Designing an antibody against a Bacillota VRR-NUC protein

The target is a VRR-NUC domain-containing protein from Bacillota, or possibly one domain of it. Its site spans strands, helices and loops, with hydrophobic side chains alongside polar and charged ones.

Target sequence: MRERDVEQYLKKQIKDRGGKSWKWTSPGVRGVPDQILTLPNGLVVFVEVKEENGRLRPDQQRVLDVLDALNQDTYVVYGKEGVDNLICDLEAWGMFDNGAR

Starting antibody Fv: VH: EVQLQQSGTVLARPGASVKMSCEASGYTSALGLMHWLKKRPGQGLEWIGTILLYNGATSYNQRFKGKAKLTAVTSTSTAYMELSSLTNEDSAVYYCTRNGYLNPRLIFFKYWGQGTTLTVSS VL: DIQMTQTTSSLSASLGDRVTISCRASQDISKSLTWYQQKPDGTVKLLIYYSNTLQSGVPSRFSGSGSGTDYSLTISNLEQEDVANYFCQQSRSSVLTFGGGTKLEIK

A model of the two together, with the target as the first chain:
Amino acid sequence: MRERDVEQYLKKQIKDRGGKSWKWTSPGVRGVPDQILTLPNGLVVFVEVKEENGRLRPDQQRVLDVLDALNQDTYVVYGKEGVDNLICDLEAWGMFDNGAR
Amino acid sequence: EVQLQQSGTVLARPGASVKMSCEASGYTSALGLMHWLKKRPGQGLEWIGTILLYNGATSYNQRFKGKAKLTAVTSTSTAYMELSSLTNEDSAVYYCTRNGYLNPRLIFFKYWGQGTTLTVSS
Amino acid sequence: DIQMTQTTSSLSASLGDRVTISCRASQDISKSLTWYQQKPDGTVKLLIYYSNTLQSGVPSRFSGSGSGTDYSLTISNLEQEDVANYFCQQSRSSVLTFGGGTKLEIK
Repeated sequence: MRERDVEQYLKKQIKDRGGKSWKWTSPGVRGVPDQILTLPNGLVVFVEVKEENGRLRPDQQRVLDVLDALNQDTYVVYGKEGVDNLICDLEAWGMFDNGAR
Repeated sequence: EVQLQQSGTVLARPGASVKMSCEASGYTSALGLMHWLKKRPGQGLEWIGTILLYNGATSYNQRFKGKAKLTAVTSTSTAYMELSSLTNEDSAVYYCTRNGYLNPRLIFFKYWGQGTTLTVSS
Repeated sequence: DIQMTQTTSSLSASLGDRVTISCRASQDISKSLTWYQQKPDGTVKLLIYYSNTLQSGVPSRFSGSGSGTDYSLTISNLEQEDVANYFCQQSRSSVLTFGGGTKLEIK
């Protein structure tokens, strides 16, 4: 499964659960995470999407480190299984519950 | 930025239990993981276990299962570790840490508490 | 468990020197290797993660290299504040393990 296919799978899984995954492009800044998830509970999660055998580039690692230092929620997924694990975690953590507003 | 404040030095007798704490100040991340490590003089660090502050989910090093119990209070961003049935081998400095960004293929400890010294003696 | 070995337990060097500290894994860890500095007062600081990514705020005289089973931390232009214990950690497996450390002293 290519990285683009993993990205589309993530978008569908998030949309099916009441969230939205937005492709993030940032002119002039390399390495931003591929997706911004906006979830029904009001939280935002930055997600870097990789195919199963993919690796983070150094610029991607630096941006993720900055986001973490700013207390943002970040997650790196590898392949379809990585997406399934993220979705399972978000469900278990109540991130798709919209009653907390 | 995250700062980790650990509870103070503990003196305990063999057979007792002790509970130590690690409070994360300035911490607002919902997906934050806290890790506990053991350091004895002349030895490398040992990973004890990990807890997700948000829901209390834990993962343990098998060597510490039954010895250590990890809990958390989400409202105060505080993790706790209870060590039971203490022996001299439990005398160590214990660190809490928090990893950097979440990557299932790379766990690195970006933030460190100052350590809690436990001395077990009769 | 993956064993992490730092064969040099202590190292003595002069101010301004270039030193290299080695760490070997018992199996391929695919650059999932992190370096830490522990000062004499016990405080621990992250230096380098993913083999060679320098943590923000760490002086550029620190660098990391390696792949597979063999990894190195290099400190250039050694300063008095670099007196510390340096240890590695792997996260390739779910059981995290650490090297025994290399204590650096300035003569």

Antibody residues are marked HC (heavy chain) or LC (light chain), and unmarked residues belong to the target. Numbering runs sequentially along each chain, following no antibody scheme, and the CDRs are the antibody's binding loops. All structures and binding changes here are computed predictions, not experimental observations. Each trial is compared with the reference, the best design so far.

1. What does HC Y101N/LC Y49F, in CDR-H3 and the light framework, do? Result: The modelled interaction gets much weaker. HC Tyr101 rests against Leu56, Leu64, Asp65 and Val76, while LC Tyr49 only grazes the target. A small polar asparagine may suit that largely hydrophobic patch poorly, but the variant cannot be placed reliably, so the cause is uncertain.

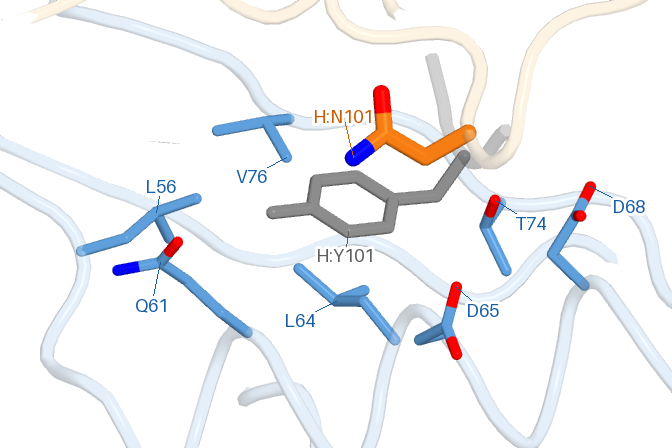
HC Y101N overlaid on the reference pose near Leu56, Leu64 and Val76, with the old side chain gray, the new one orange and target residues blue. Here and below, any dashes link polar atoms that lie close in one sampled model; the text counts only contacts that most of the models share.

2. How does HC A30I/P104S, in CDR-H1 and CDR-H3, fare? Result: The pair is predicted to improve binding and becomes the reference. HC Ile30 keeps alanine's contacts with Leu43 and Asp73 and also reaches Met95. Where proline merely brushed the target, HC Ser104 pairs its backbone with Val76, hydrogen-bonds to Asn85 and the Tyr78 backbone, and touches Gly82. Serine has the backbone NH that proline lacks, which plausibly helps along a strand, though either substitution could supply the gain.

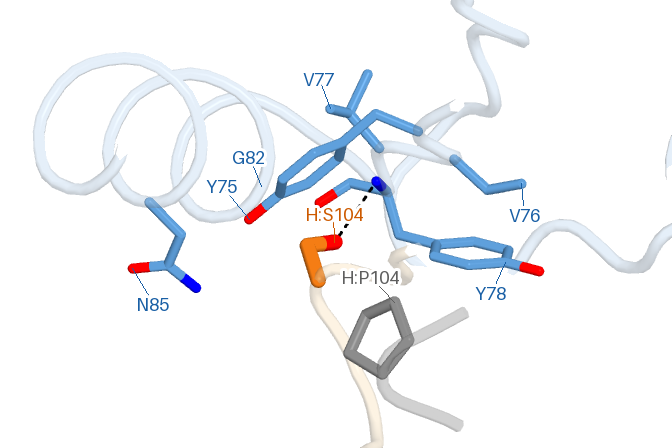
HC P104S beside Val76, Tyr78, Gly82 and Asn85.

3. What follows from HC L33I/R105K, in the same two loops? Result: The predicted effect is negative. HC Ile33 still meets Trp93. HC Lys105 stays against Tyr78 but exchanges arginine's hydrogen bonds to Tyr78 and the Gly54 backbone for one to the Glu52 backbone. HC Leu31 also loses Val45 and Leu90, so the cost may be both polar and hydrophobic.

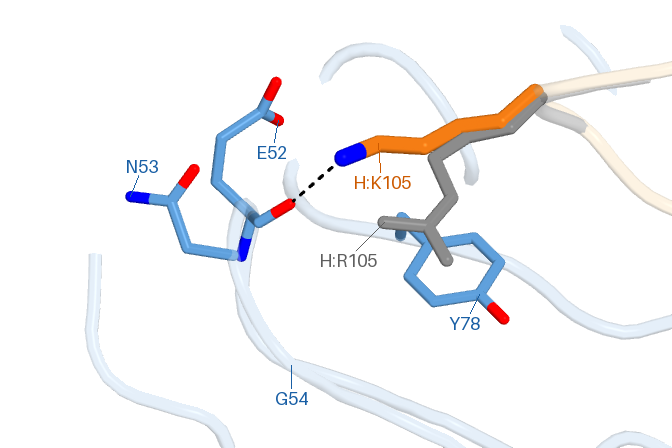
HC R105K with Glu52, Gly54 and Tyr78.

4. What if HC I30Y/L52F puts aromatic rings into CDR-H1 and CDR-H2? Result: This is expected to reduce affinity sharply. HC Tyr30 still contacts Leu43, Met95 and Asp73, and HC Phe52 still lies against Trp93. The rings may be too bulky, but the unchanged contacts do not explain the drop.

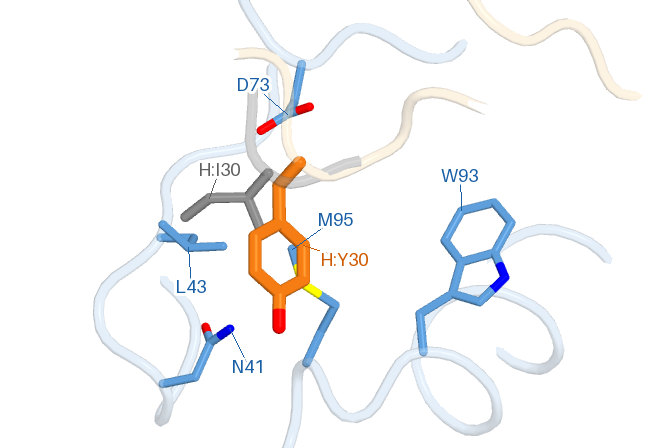
HC I30Y near Leu43, Asp73 and Met95.

5. How about HC G26V/L52P, again in CDR-H1 and CDR-H2? Result: The modelled interaction weakens. HC Val26 skims Asn71, where glycine had no stable contact, and HC Pro52 retains Trp93. Elsewhere, HC Leu31 loses Met95 while the HC Tyr101 backbone gains a hydrogen bond to Asp68. Both substitutions restrict backbone freedom, which might disturb the loops.

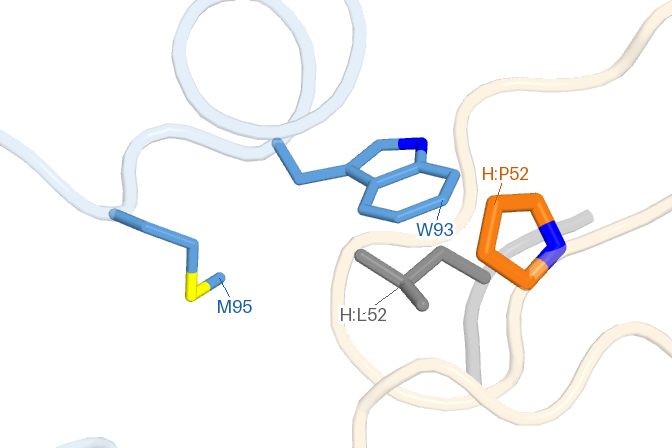
HC L52P next to Trp93 and Met95.

6. What happens with HC R98Y/L102W, both in CDR-H3? Result: The substitutions are predicted to impair binding severely. Neutral HC Tyr98 gives up arginine's salt bridge to Asp68. HC Trp102 keeps the backbone bonds to Thr74 and Val76 and the contact with Tyr75, but no longer meets Trp93. Lost charge pairing and poorer packing could both contribute.

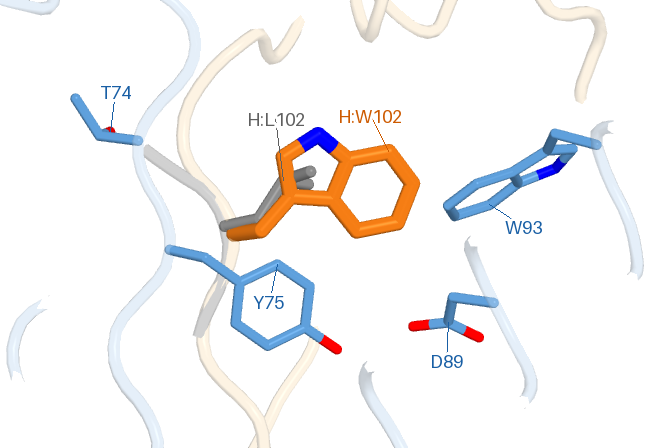
HC L102W among Thr74, Tyr75 and Trp93.

7. What is the effect of HC S29P/LC T53S, in CDR-H1 and CDR-L2? Result: The modelled interaction gets stronger, and both substitutions are carried forward. HC Pro29 trades serine's hydrogen bond to Asp73 for packing against Asn71. LC Ser53 drops threonine's faint contacts with Arg55 and Gln61, and the HC Tyr101 backbone gains a bond to Asp68. Proline may steady its loop, though its share is not isolated.

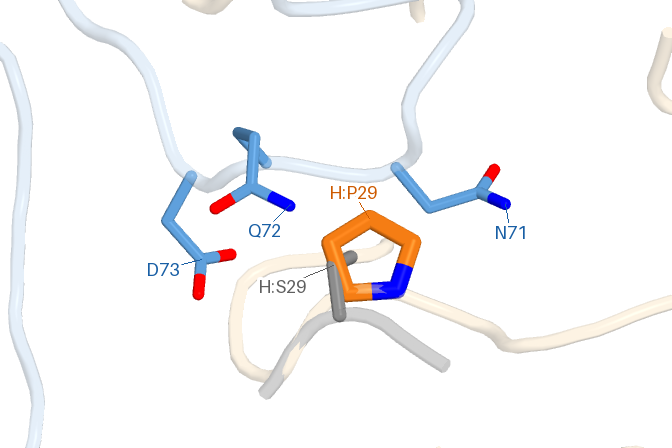
HC S29P alongside Asn71, Gln72 and Asp73.

8. Where does HC R105G/LC S56T, in CDR-H3 and CDR-L2, lead? Result: The predicted effect is strongly negative. Glycine removes HC Arg105's packing against Tyr78 and its bond to the Gly54 backbone, leaving only a glancing contact with Asn85. LC Thr56 keeps serine's hydrogen bond to Asp65 but loses those to Gln61. Either set of losses may matter.

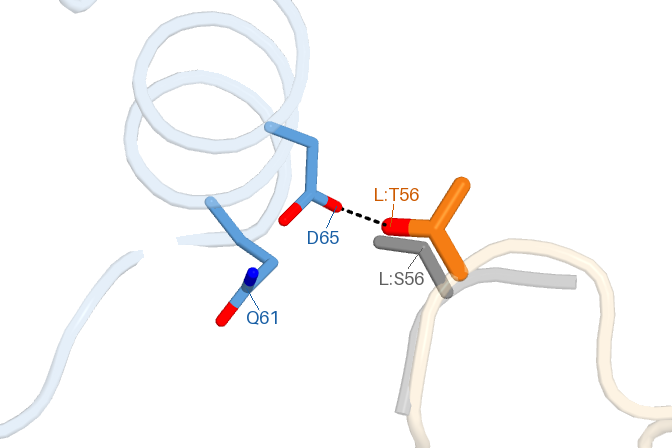
LC S56T with Gln61 and Asp65.

9. What do the larger side chains of HC Y54W/L102Y do in CDR-H2 and CDR-H3? Result: They are expected to reduce affinity. HC Trp54 touches Met95 as tyrosine did, and HC Tyr102 preserves leucine's backbone bonds and its packing with Tyr75 and Trp93. The added bulk finds no new partners, and the contacts leave the decline unexplained.

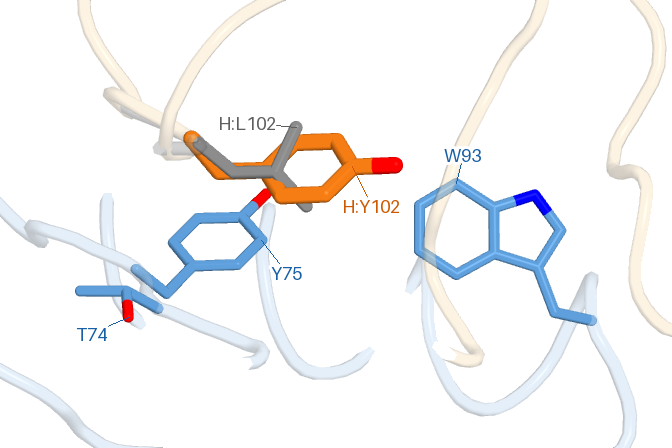
HC L102Y near Thr74, Tyr75 and Trp93.

10. How does HC Y27I/LC N52T, in CDR-H1 and CDR-L2, compare? Result: Predicted binding is essentially unchanged, and the reference stays. HC Ile27 holds the backbone hydrogen bond to Asn71 but loses the ring's packing there. LC Thr52 turns a marginal contact with Arg55 into a hydrogen bond. The two changes may cancel, or both may be minor.

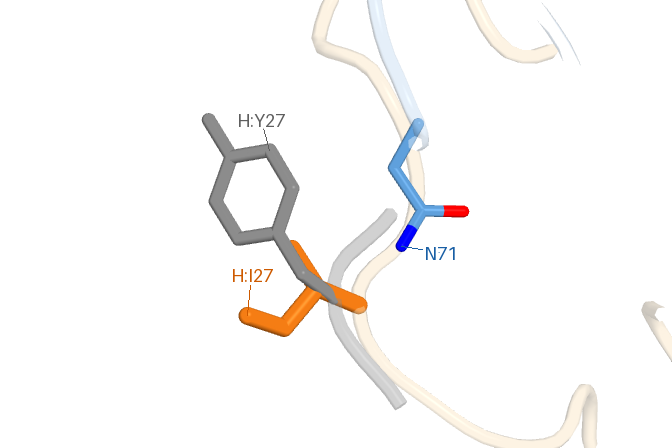
HC Y27I beside Asn71.

11. What comes of replacing tyrosines in CDR-H2 and CDR-H3 with HC Y54L/Y101F? Result: The modelled interaction gets weaker. HC Leu54 keeps Met95. HC Phe101 retains Leu64 and Val76 and gains Leu56, but loses Thr74 and the backbone bond to Asp68. HC Ile30 also parts from Met95, and HC Leu31 from Val45 and Leu90, suggesting a looser fit of CDR-H1.

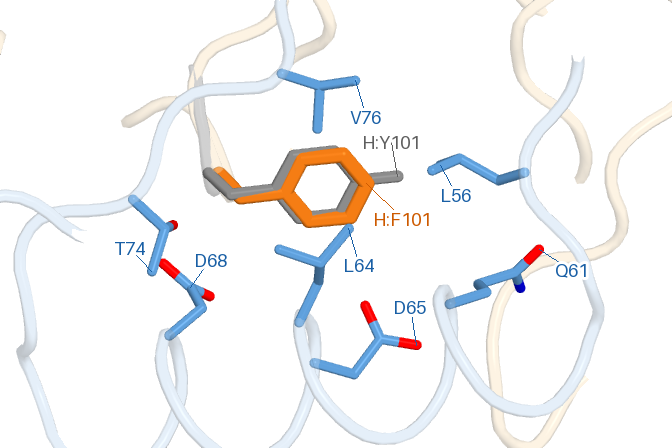
HC Y101F among Leu56, Leu64, Thr74 and Val76.

12. What does HC I30R/Y101L change in CDR-H1 and CDR-H3? Result: It is predicted to impair binding greatly. HC Arg30 loses Met95 and brings a charged side chain against hydrophobic Leu43, probably a poor match. HC Leu101 keeps only Leu64 of tyrosine's partners, and neighbouring HC Leu102 loses its backbone bond to Thr74.

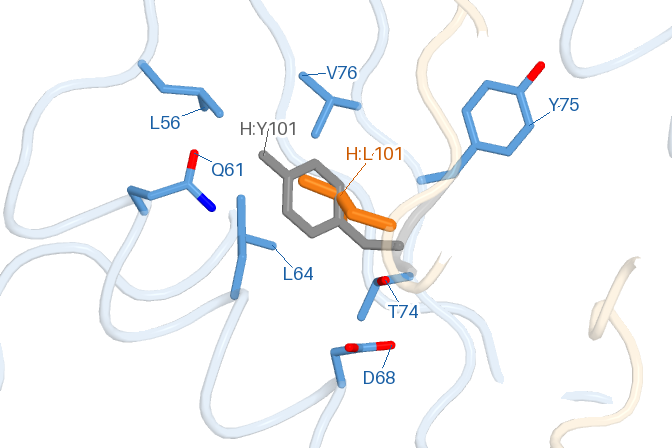
HC Y101L with Leu64, Thr74 and Val76.

13. What if HC I30T/S104T places threonine in both those loops? Result: The predicted effect is negative. HC Thr30 keeps isoleucine's partners, though with less hydrophobic surface to offer Leu43 and Met95. HC Thr104 adds packing against Tyr75, Val77 and Asn85 but loses the backbone bond to Asn85. Touching more residues does not guarantee a better prediction.

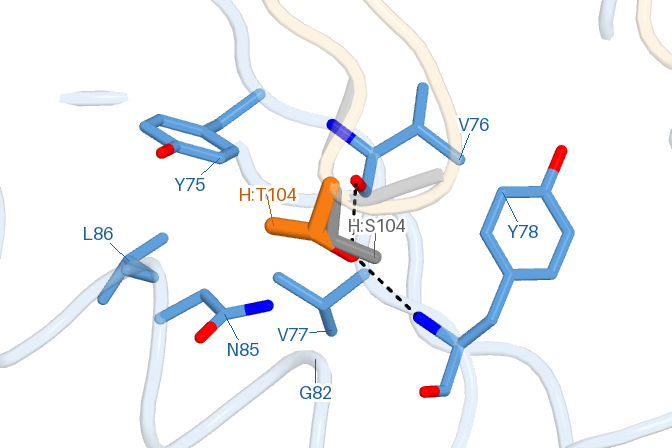
HC S104T near Tyr75, Val76, Val77 and Asn85.

14. How do the charges of HC Y27D/S104R fare in CDR-H1 and CDR-H3? Result: A large reduction in affinity is expected. In the reference, HC Tyr27 leans on Asn71 and HC Ser104 sits close against Val76 and Gly82, where arginine may lack room. That remains a guess, since the model gives no trustworthy arrangement for this variant.

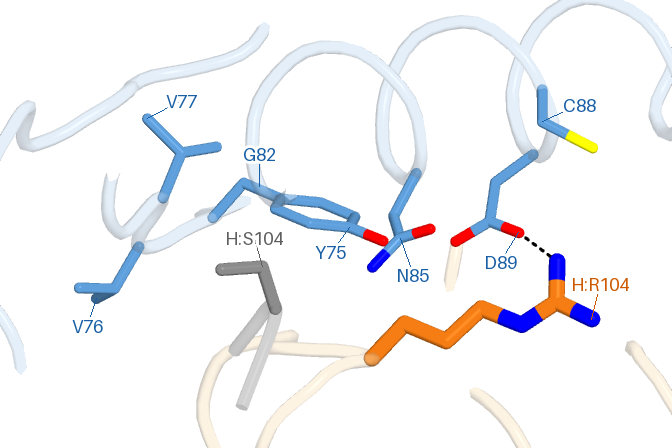
HC S104R with Val76, Gly82 and Asn85.

15. What about HC N99Q/I107V, within CDR-H3? Result: The predicted effect is neutral, and neither substitution is kept. HC Asn99 only brushes Asp68, and glutamine makes no lasting contact. HC position 107 has no steady partner with either side chain, so both sites seem peripheral.

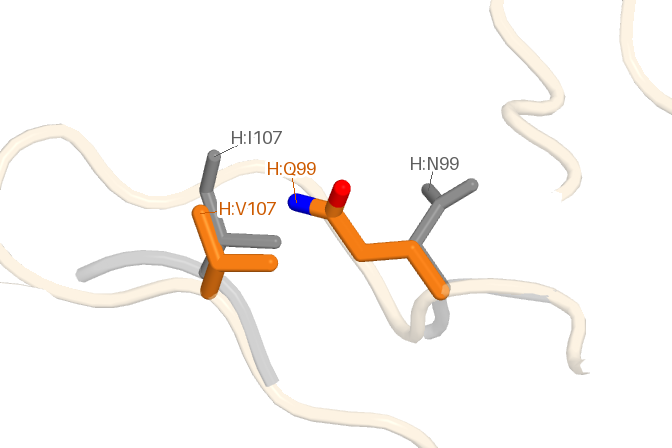
HC N99Q/I107V, with no target residue near enough to draw.

16. What does HC N103D/LC Y49T, in CDR-H3 and the light framework, bring? Result: It is expected to enhance affinity and becomes the reference. HC Asp103, like asparagine, only skims Tyr75, Val76 and Tyr78. LC Thr49 gives up tyrosine's hydrogen bond and packing with Gln61, and HC Tyr101 loses its backbone bond to Asp68. These contacts do not account for the gain.

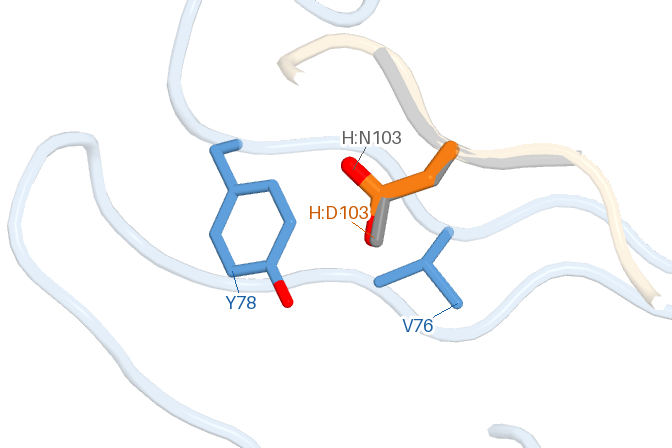
HC N103D next to Val76 and Tyr78.

17. What happens when HC Y54F/L102A trims CDR-H2 and CDR-H3? Result: The pair is predicted to impair binding. HC Phe54 keeps Met95 but loses the target's Arg101. HC Ala102 maintains the backbone pairing and Tyr75 contact but falls short of Trp93, and HC Lys110 loses its salt bridge to Asp68. New LC hydrogen bonds to Arg55 and Gln61 apparently do not compensate.

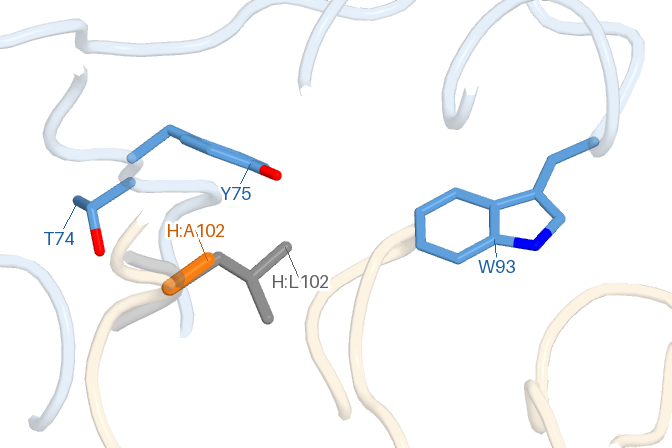
HC L102A beside Thr74, Tyr75 and Trp93.

18. How does HC Y101G/LC Q55E, in CDR-H3 and CDR-L2, turn out? Result: The modelled interaction is about as strong as before, so the reference stands. HC Gly101 gives up packing with Leu56, Leu64, Thr74 and Val76 and a bond to Gln61, gaining a backbone bond to Asp68. LC Glu55 replaces a faint Gln61 contact with like charge near Asp65, and two HC salt bridges disappear. The contacts do not explain this tolerance, which cautions against blaming earlier losses on HC position 101 alone.

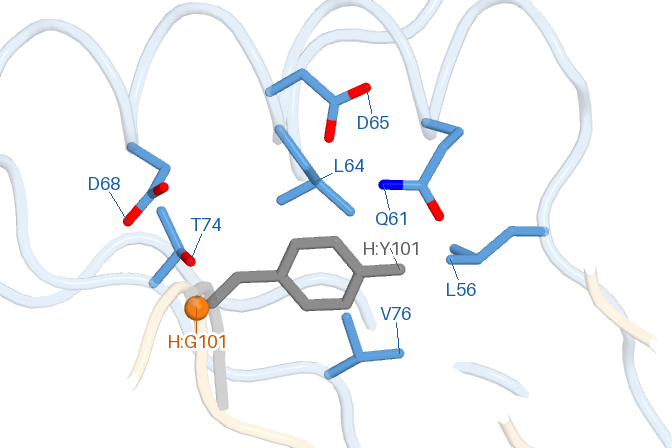
HC Y101G among Leu56, Leu64, Asp68 and Val76.

The best design comes from trial 16 and carries HC S29P/A30I/N103D/P104S and LC Y49T/T53S. It is predicted to bind far better than the start, with a confidently modelled interface.

Final sequence: VH: EVQLQQSGTVLARPGASVKMSCEASGYTPILGLMHWLKKRPGQGLEWIGTILLYNGATSYNQRFKGKAKLTAVTSTSTAYMELSSLTNEDSAVYYCTRNGYLDSRLIFFKYWGQGTTLTVSS VL: DIQMTQTTSSLSASLGDRVTISCRASQDISKSLTWYQQKPDGTVKLLITYSNSLQSGVPSRFSGSGSGTDYSLTISNLEQEDVANYFCQQSRSSVLTFGGGTKLEIK

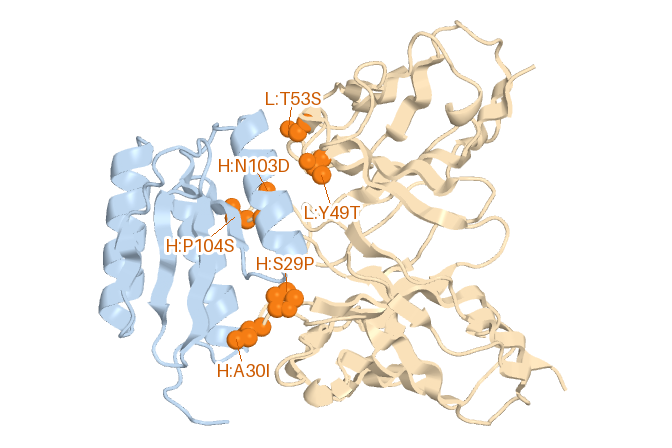
The whole final complex, with the target pale blue, the antibody pale orange and side chains that differ from the start as orange spheres.

What does this target want from a binder? Substitutions came in pairs, so individual preferences are inferences. The predictions favor a CDR-H3 that pairs its backbone with Thr74 and Val76, using leucine at HC 102 to reach Tyr75 and Trp93 and a small serine at HC 104. They also favor aliphatic side chains at HC 30, 31, 33 and 52 over the Leu43, Trp93 and Met95 patch, flanked by HC Pro29 and HC Tyr54.

Positive charge suits the acidic helix, where HC Arg98 meets Asp68 and HC Lys110 meets both Asp65 and Asp68. HC Arg105 lies against Tyr78, and LC Ser56 hydrogen-bonds to Asp65. HC Tyr101 covers Leu56, Leu64 and Val76, although one glycine variant matches it.

The predictions argue against larger rings at HC 30, 52, 54 or 102, arginine or threonine at HC 30 or 104, shortening HC Leu102, and replacing HC Arg98 or HC Arg105.